# Side-chain swaps in a minibinder for a beetle odorant binding protein

The target is odorant binding protein C01 (subfamily minus-C) from Tribolium castaneum.

Target sequence: MKTIICFVFVLAGAWALTKEQIDKLEPISKECRELNGISEDTILKVRRGEAVNEPKLKNHVLCVSKKTGLASETGETNVEVLRTKLRKVSENDDEVNSIIQKCVVKKSTPEETAFEIFVCLRKVKPNFSPAN

Starting binder: MDEILRRIGQREELSDEEYQRLLEQLEQRAAGMSAEEVLRRFLDQFDEMERTDPNFFSRLRNYAEAMQIVQARLKGNPKALHEFHLRVGFPF

Structure prediction before any mutation:
């Protein structure tokens, strides 16, 4: 028997899209959509992986990042909060560090920074949730 | 499987006992299918409901336990599990 089973249990215990995660994120997402003028349809398109050319989407992503602790009030990435959340869905710290090294970037604005981190995280760790 | 998922999505119309029976039926149906078939059947129905239900976004929580049943059946098939997470993950 392989030790991989132990880390699979950790991943299974932090499965994305639990009822608790949906209940936490839905009101945050709703508030951020209202603040930034983002429709539910826009979010559904992002969910389906459709191309969205909506400048306010980056503002929305930053808003959610702030309300979940992934970004500071000034828009700086809170790498240690991200690390803690990634541990809940990752096999080990090497995986967590690899994802952080790949996805944590700094762009010219906080909105662009949050958006680029989101795009990368969705690509490399699609079971990640801001409510982890 | 399609009708089971449709009824689960309308959780508000079900008693707790009816809901639990539907989850048991889903698990039994999924056990009789390959991982690829379970994934395709679930995603096709999920996409249909997302397209046709004007309240889908507010009802997403109704599918949480069904998603866990499907995810458990996809265990051991990394490609299928990756596609599942991409599609059912909560967008920002």
């Amino acid at each position: 028997m392989k030790t991989i089973i132990c880390f699979v249990f950790v991943l299974a215990g932090a499965w994305a899209l639990t009822k608790e995660q949906i209940d936490k994120l839905e009101p945050i997402s709703k508030e951020c959509r209202e603040l930034n003028g983002i429709s539910e349809d826009t979010i559904l398109k992002v969910r389906r992986g459709e191309a969205v050319n909506e400048p306010k989407l980056k503002n929305h992503v930053l808003c959610v990042s702030k309300k979940t602790g992934l970004a500071s009030e000034t828009g700086e990435t809170n790498v240690e909060v991200l690390r803690t959340k990634l541990r809940k869905v990752s096999e080990n710290d090497d995986e967590v560090n690899s994802i952080i090294q790949k996805c944590v970037v700094k762009k010219s604005t906080p909105e662009e920074t949050a958006f680029e981190i989101f795009v990368c995280l969705r690509k490399v760790k699609p079971n990640f949730s801001p409510a982890n | 499987m399609d009708e089971i998922l449709r009824r689960i999505g309308q959780r508000e119309e079900l008693s707790d006992e009816e809901y639990q029976r539907l989850l048991e039926q889903l698990e039994q149906r999924a056990a009789g299918m390959s991982a690829e078939e379970v994934l395709r059947r679930f995603l096709d129905q999920f996409d249909e409901m997302e397209r046709t239900d004007p309240n889908f976004f507010s009802r997403l929580r109704n599918y949480a336990e069904a998603m866990q049943i499907v995810q458990a059946r996809l265990k051991g098939n990394p490609k299928a599990l990756h596609e599942f997470h991409l599609r059912v993950g909560f967008p920002f």

All structures and outcomes here come from computation, and none from an assay.

## Proline 91 to serine

Does swapping the binder's proline 91 to serine hurt or help predicted binding?

Neither, so the starting design remains the reference, the best so far against which each trial is judged. In the binder's tail loop, Pro91 rests against target Arg47. Serine instead touches target Phe118 and hydrogen-bonds to Arg122, apparently an even trade.

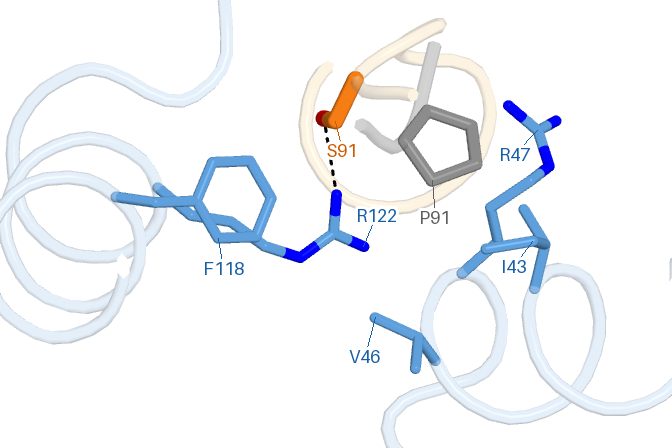
Proline 91 to serine near target Arg47, Phe118 and Arg122, with the old side chain gray, the new one orange and target residues blue. Dashes in these pictures mark polar contacts in a single prediction; the discussion ignores those that don't recur across predictions.

## Phenylalanine 92 to leucine

In your opinion, does phenylalanine 92 to leucine push predicted affinity up or down?

Neither direction, it seems, and the reference stands. The binder's last residue lies against target His60, Val61, Val64 and Phe118. Leucine exchanges Val64 for Ile43 and adds backbone hydrogen bonds to target Ser29 and His60. This largely hydrophobic site does not appear to require a ring.

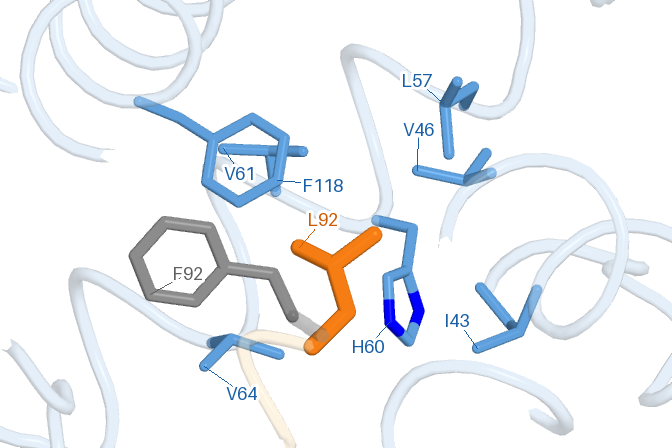
Phenylalanine 92 to leucine among target Ile43, His60, Val61, Val64 and Phe118.

## Alanine 64 to arginine

Would alanine 64 to arginine tighten or loosen the modelled grip?

Loosen it greatly, so the swap is dropped. Ala64, in the binder's fourth helix, sits against target Lys19, and the variant has no reliable placement on the target. A long, positive side chain may both crowd and repel that lysine.

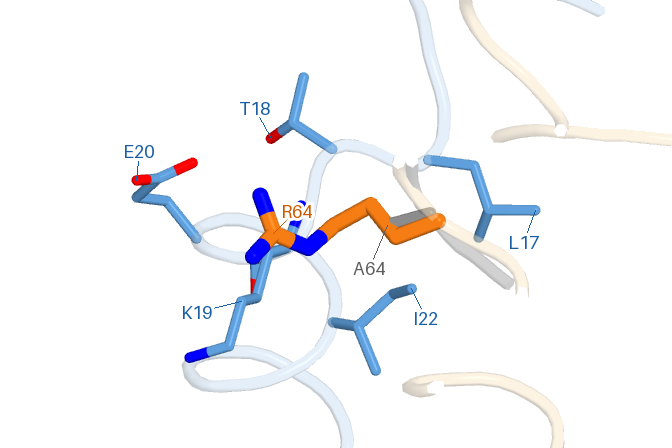
Alanine 64 to arginine, laid onto the earlier pose near target Leu17, Lys19 and Ile22.

## Histidine 85 to glutamine

How does histidine 85 to glutamine look for predicted binding?

Unremarkable, with binding about level and the reference unchanged. In the binder's fifth helix, both side chains meet target Pro126 and Asn127. Glutamine adds a hydrogen bond to the backbone of target Trp15, while binder Val88 loses target Leu17. Either polar residue seems acceptable here.

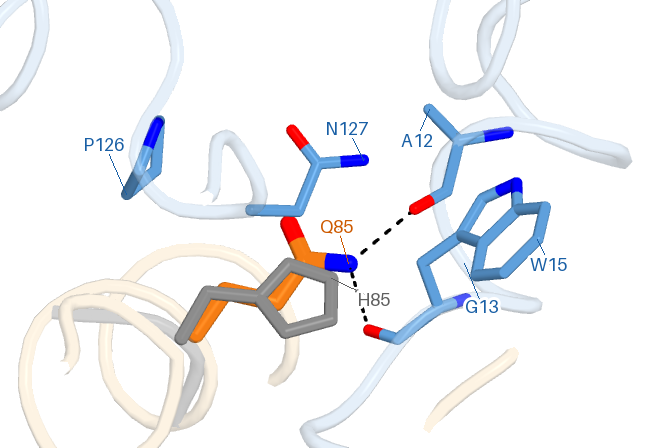
Histidine 85 to glutamine beside target Trp15, Pro126 and Asn127.

## Phenylalanine 90 to tyrosine

If the phenylalanine 90 to tyrosine variant were made, would it lose grip?

No, its predicted grip stays about the same, and the reference holds. Phe90, in the binder's tail, touches target Leu25 and Ser29, whereas tyrosine keeps only Leu25. Binder Gln71 gains hydrogen bonds to the target backbone, but binder Met67 and Val88 leave target Leu17. The added hydroxyl brings no evident benefit.

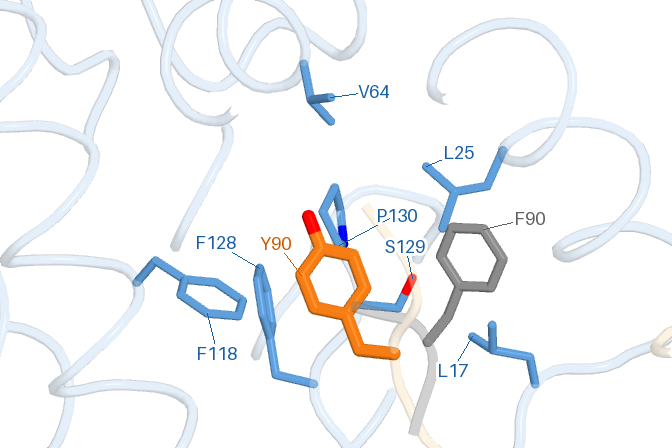
Phenylalanine 90 to tyrosine near target Leu17, Leu25 and Phe118.

## Phenylalanine 90 to leucine

Does phenylalanine 90 to leucine hurt or help modelled binding?

Neither, and the swap is not kept. Leucine retains target Leu25, gives up Ser29 and reaches Leu17 and Ile22. With tyrosine also tolerated, this design seems to accept several shapes of nonpolar surface at binder position 90.

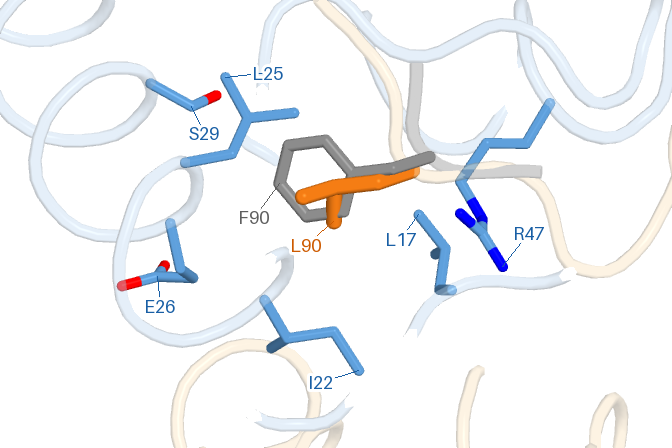
Phenylalanine 90 to leucine beside target Leu17, Ile22, Leu25 and Ser29.

## Leucine 60 to alanine

Which way do you think leucine 60 to alanine pushes predicted affinity?

Down, a long way, so the reference stays. Leu60 extends from the binder's fourth helix to target Ile22. With alanine, no dependable complex emerges, perhaps because a methyl group cannot fill the space that leucine occupies.

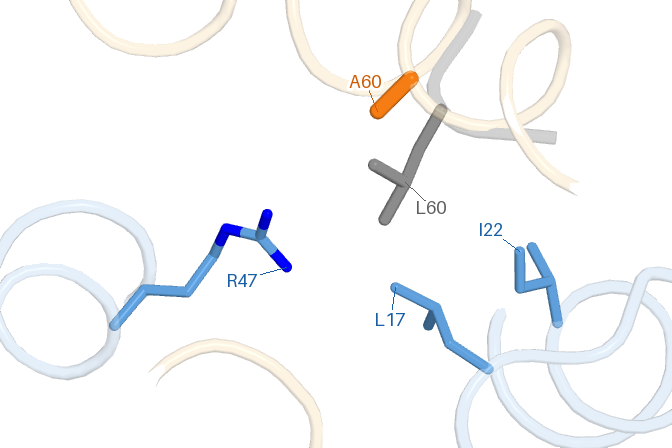
Leucine 60 to alanine, overlaid on the earlier pose with target Leu17, Ile22 and Arg47.

## Phenylalanine 57 to aspartate

Would phenylalanine 57 to aspartate tighten or loosen the expected grip?

Loosen it severely, and the swap is discarded. Phe57, in the binder's fourth helix, covers target Glu40, Ile43 and Leu44. The variant's position on the target is uncertain. Aspartate would remove hydrophobic cover and put a negative charge near that glutamate, and both are plausible costs.

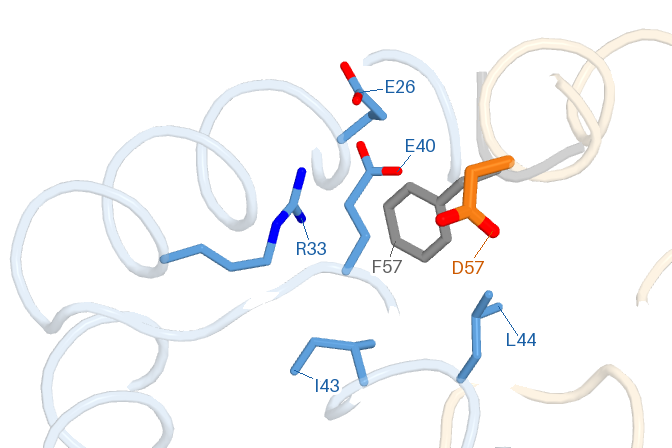
Phenylalanine 57 to aspartate, set on the earlier pose by target Glu40, Ile43 and Leu44.

## Arginine 61 to leucine

How does arginine 61 to leucine look for modelled binding?

Very poor; binding deteriorates sharply and the reference is retained. Arg61, also in the binder's fourth helix, forms a salt bridge with target Asp23. Leucine touches target Lys19 and Ile22 instead, and the binder shifts, breaking its Glu50 bridge to target Arg47 and pulling Phe57 off target Glu40 and Ile43. The arginine's charge pair probably helps align the helix.

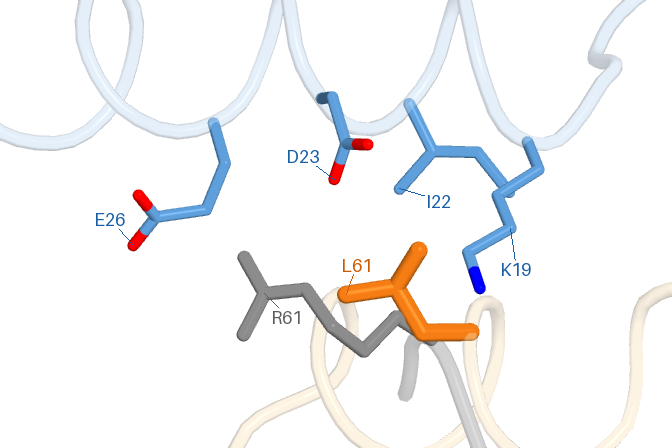
Arginine 61 to leucine near target Lys19, Ile22 and Asp23.

## Leucine 60 to isoleucine

If the leucine 60 to isoleucine variant were made, would it lose grip?

Yes, its predicted grip loosens drastically, so leucine stays. Binder Leu60 meets target Ile22, but its isomer yields no trustworthy arrangement. Isoleucine branches nearer the backbone and suits helices less well. Taken with alanine, this suggests that the position needs a particular shape as well as hydrophobicity.

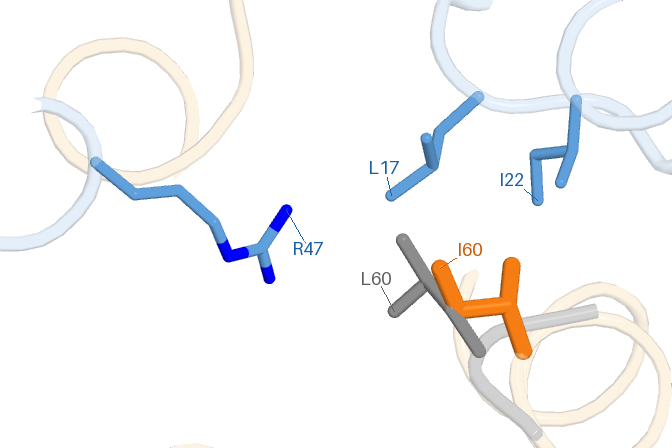
Leucine 60 to isoleucine, laid onto the earlier pose near target Leu17, Ile22 and Arg47.

## Phenylalanine 57 to leucine

Does phenylalanine 57 to leucine hurt or help predicted binding?

It helps, and this variant becomes the reference. Like the ring it replaces, binder Leu57 contacts target Glu40, Ile43 and Leu44, and a backbone hydrogen bond to Glu40 appears. Leucine preserves the hydrophobic cover that aspartate lacks and may settle more comfortably than phenylalanine.

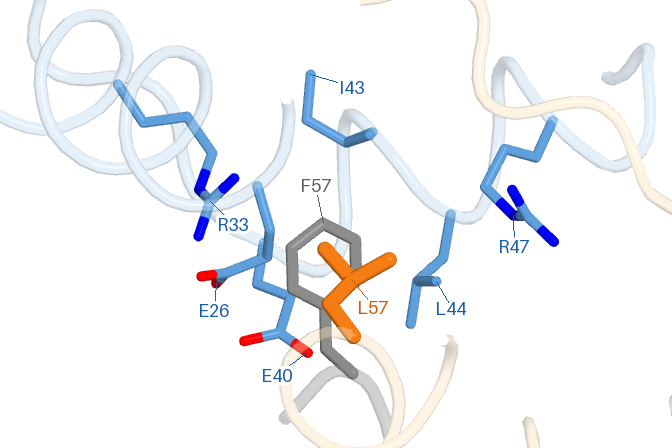
Phenylalanine 57 to leucine against target Glu40, Ile43 and Leu44.

## Leucine 23 to isoleucine and glutamate 50 to methionine

Would you say leucine 23 to isoleucine, together with glutamate 50 to methionine, moves predicted affinity up or down?

Up, and both swaps enter the reference. Position 23, in the binder's second helix, has no lasting target contact in either form. Glu50, in the third helix, touches target Leu44 and forms salt bridges with Arg47 and Arg48. Methionine lies against the same residues without the charge pairing, plausibly using the arginines' hydrocarbon stems.

Binder Val88 also gains a backbone hydrogen bond to target Arg47, while binder Leu57 loses its bond to target Glu40. Neither swap is tested alone, so the credit cannot be divided.

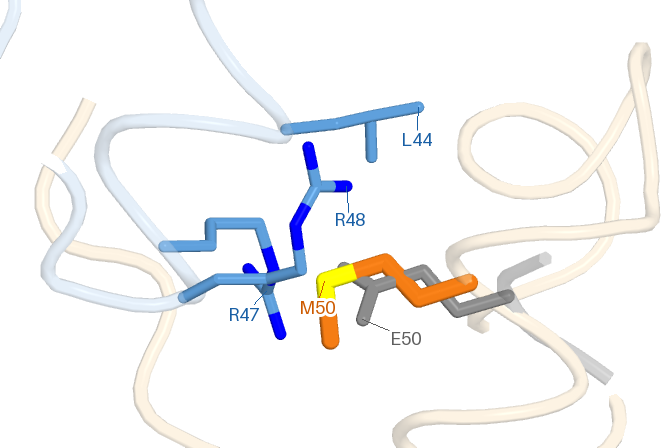
Glutamate 50 to methionine beside target Leu44, Arg47 and Arg48.

## Proline 91 to serine in the updated reference

Would proline 91 to serine now tighten or loosen the modelled grip?

Loosen it greatly, so proline remains. Binder Pro91 now only grazes target Phe118, Arg122 and Pro130, yet serine leaves the complex without a credible pose. Such light contacts do not explain the loss. Proline's rigidity may matter more in this background, since the same swap is neutral in the starting design.

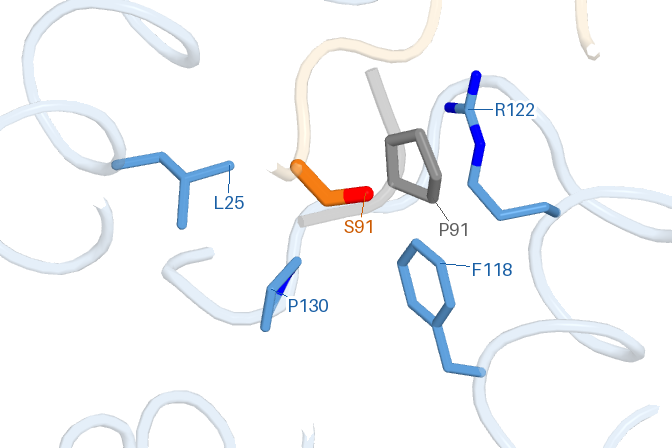
Proline 91 to serine near target Phe118, Arg122 and Pro130.

## Arginine 61 to glutamate

How does arginine 61 to glutamate look for predicted binding?

Very poor; binding falls steeply and the swap is set aside. Binder Arg61 pairs with target Asp23 while lying near the like charge of Lys19. Glutamate reverses this, bridging to Lys19 and sitting close to Asp23, and binder Gln68 loses its hydrogen bond to the backbone of target Ala16. As with leucine, the Asp23 pairing seems hard to replace.

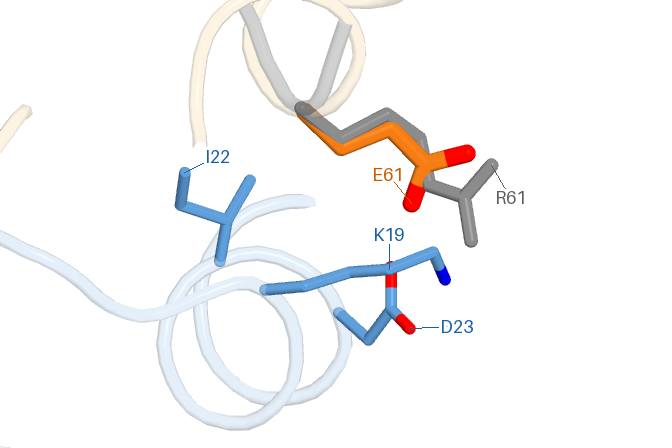
Arginine 61 to glutamate among target Lys19, Ile22 and Asp23.

## Glutamine 71 to phenylalanine and histidine 85 to isoleucine

If a variant combined glutamine 71 to phenylalanine with histidine 85 to isoleucine, would it lose grip?

Yes, its predicted grip weakens dramatically, and neither swap is kept. Binder Gln71, in the fourth helix, touches target Trp15, and binder His85 meets target Pro126 and Asn127. The variant cannot be placed with confidence. Both swaps remove polar groups, which these sites may prefer, but either could be responsible.

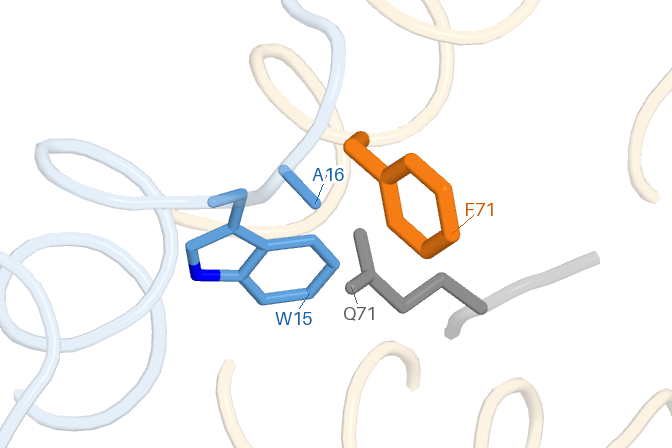
Glutamine 71 to phenylalanine, overlaid on the earlier pose by target Trp15 and Ala16.

## Leucine 86 to tyrosine

Does leucine 86 to tyrosine hurt or help computed binding?

It helps, making this the new reference. Leu86, in the binder's fifth helix, touches target Pro126 and makes a backbone hydrogen bond to Arg122. Tyrosine keeps both and also lies along target Arg122 and Lys123, whose long side chains likely suit a flat ring. Binder His82 gains a hydrogen bond to the backbone of target Lys123.

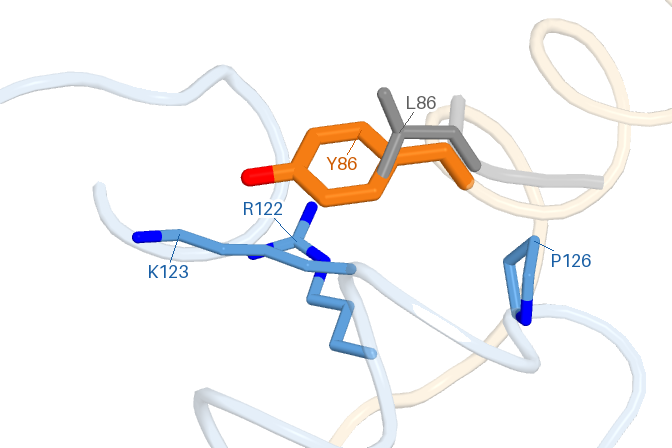
Leucine 86 to tyrosine against target Arg122, Lys123 and Pro126.

## Leucine 60 to methionine and proline 91 to phenylalanine

What is your view: does leucine 60 to methionine, with proline 91 to phenylalanine, push predicted affinity up or down?

Down, so the reference stands. Binder position 60 moves from target Ile22 to Arg47, and position 91 from target Arg122 to Val46 and Phe118. Binder Met50 loses target Arg48, Tyr86 loses target Lys123, and Phe92 loses its backbone hydrogen bond to target His60. The new packing seems to disturb established contacts, though neither swap can be singled out.

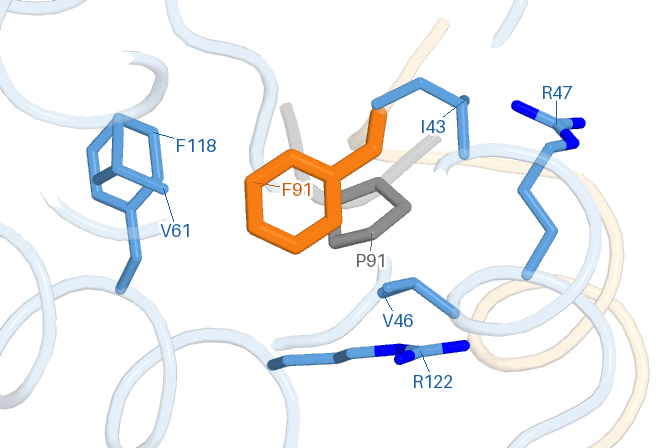
Proline 91 to phenylalanine near target Val46, Phe118 and Arg122.

## Alanine 64 to tryptophan and phenylalanine 90 to leucine

Would alanine 64 to tryptophan, plus phenylalanine 90 to leucine, tighten or loosen the predicted grip?

Loosen it a great deal, and both are dropped. Where alanine touches only target Lys19, tryptophan also meets Thr18 and Ile22 and hydrogen-bonds to the backbone of Leu17. However, binder Met67 loses target Leu17, and binder Gln68 loses its bond to target Ala16. Binder position 90 trades target Ile43 and Arg47 for Leu25.

Crowding at position 64 would fit the arginine trial. Still, Leu90 may contribute, because its neutral result comes from a design in which Phe90 has different partners.

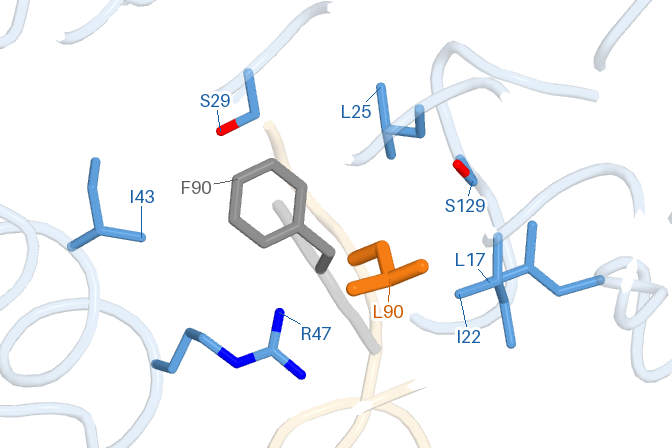
Phenylalanine 90 to leucine among target Leu25, Ile43 and Arg47.

## Leucine 57 to valine

How does the binder's leucine 57 to valine look for modelled binding?

Very poor; binding drops heavily and the reference is unchanged. Leucine covers target Glu40, Ile43 and Leu44, whereas valine holds no consistent contact. The binder shifts, taking its Phe84 off target Leu17 and its Tyr86 off target Lys123. Valine is probably too short to span a patch that both leucine and phenylalanine reach.

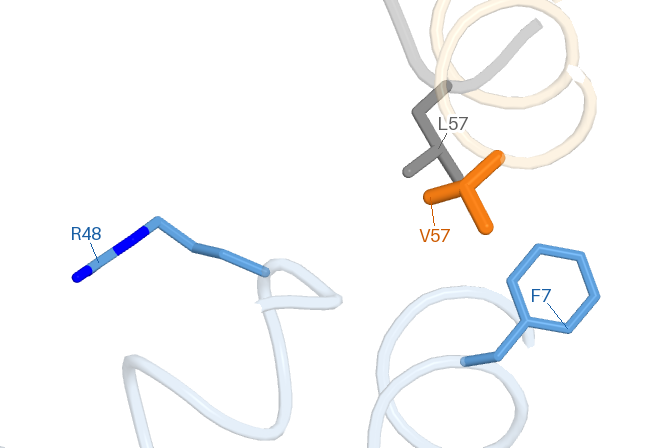
Leucine 57 to valine, with the old binder laid onto the new pose and target Phe7 and Arg48 drawn.

## The resulting design

The best design carries leucine 23 to isoleucine, glutamate 50 to methionine, phenylalanine 57 to leucine and leucine 86 to tyrosine. It is predicted to bind far better than the start, with a confidently modelled interface.

Final binder: MDEILRRIGQREELSDEEYQRLIEQLEQRAAGMSAEEVLRRFLDQFDEMMRTDPNFLSRLRNYAEAMQIVQARLKGNPKALHEFHYRVGFPF

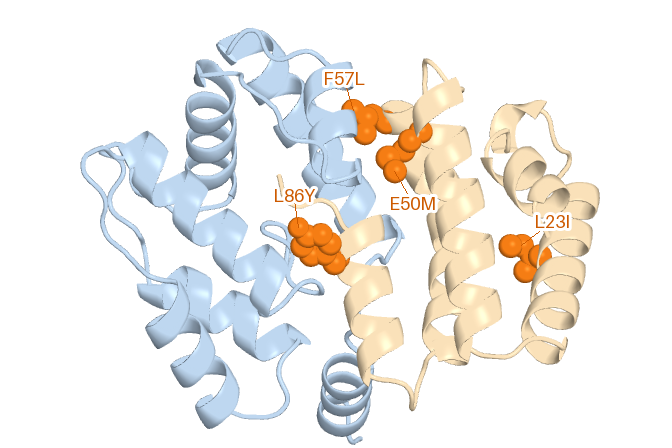
The whole final complex, with the target pale blue, the binder pale orange and side chains that differ from the start as orange spheres.

## What this target wants

The predictions favor a closely fitted fourth helix in the binder: leucine at 57 against target Glu40, Ile43 and Leu44, leucine at 60 against Ile22, arginine at 61 paired with Asp23, and a small residue at 64 beside Lys19. They disfavor short or charged side chains at 57, alanine or isoleucine at 60, loss of the positive charge at 61 and, probably, bulk at 64.

Elsewhere on the binder, they favor tyrosine at 86 along target Arg122, Lys123 and Pro126. Methionine at 50 appears to suit target Leu44, Arg47 and Arg48, although it is tested only alongside Ile23. Binder positions 71 and 85 are safest left polar.

In the binder's tail, the predictions support hydrophobic residues at 90 and 92, the latter against target His60, Val61 and Phe118, and proline at 91. A swap tolerated there in one design needs checking again once the rest of the interface changes.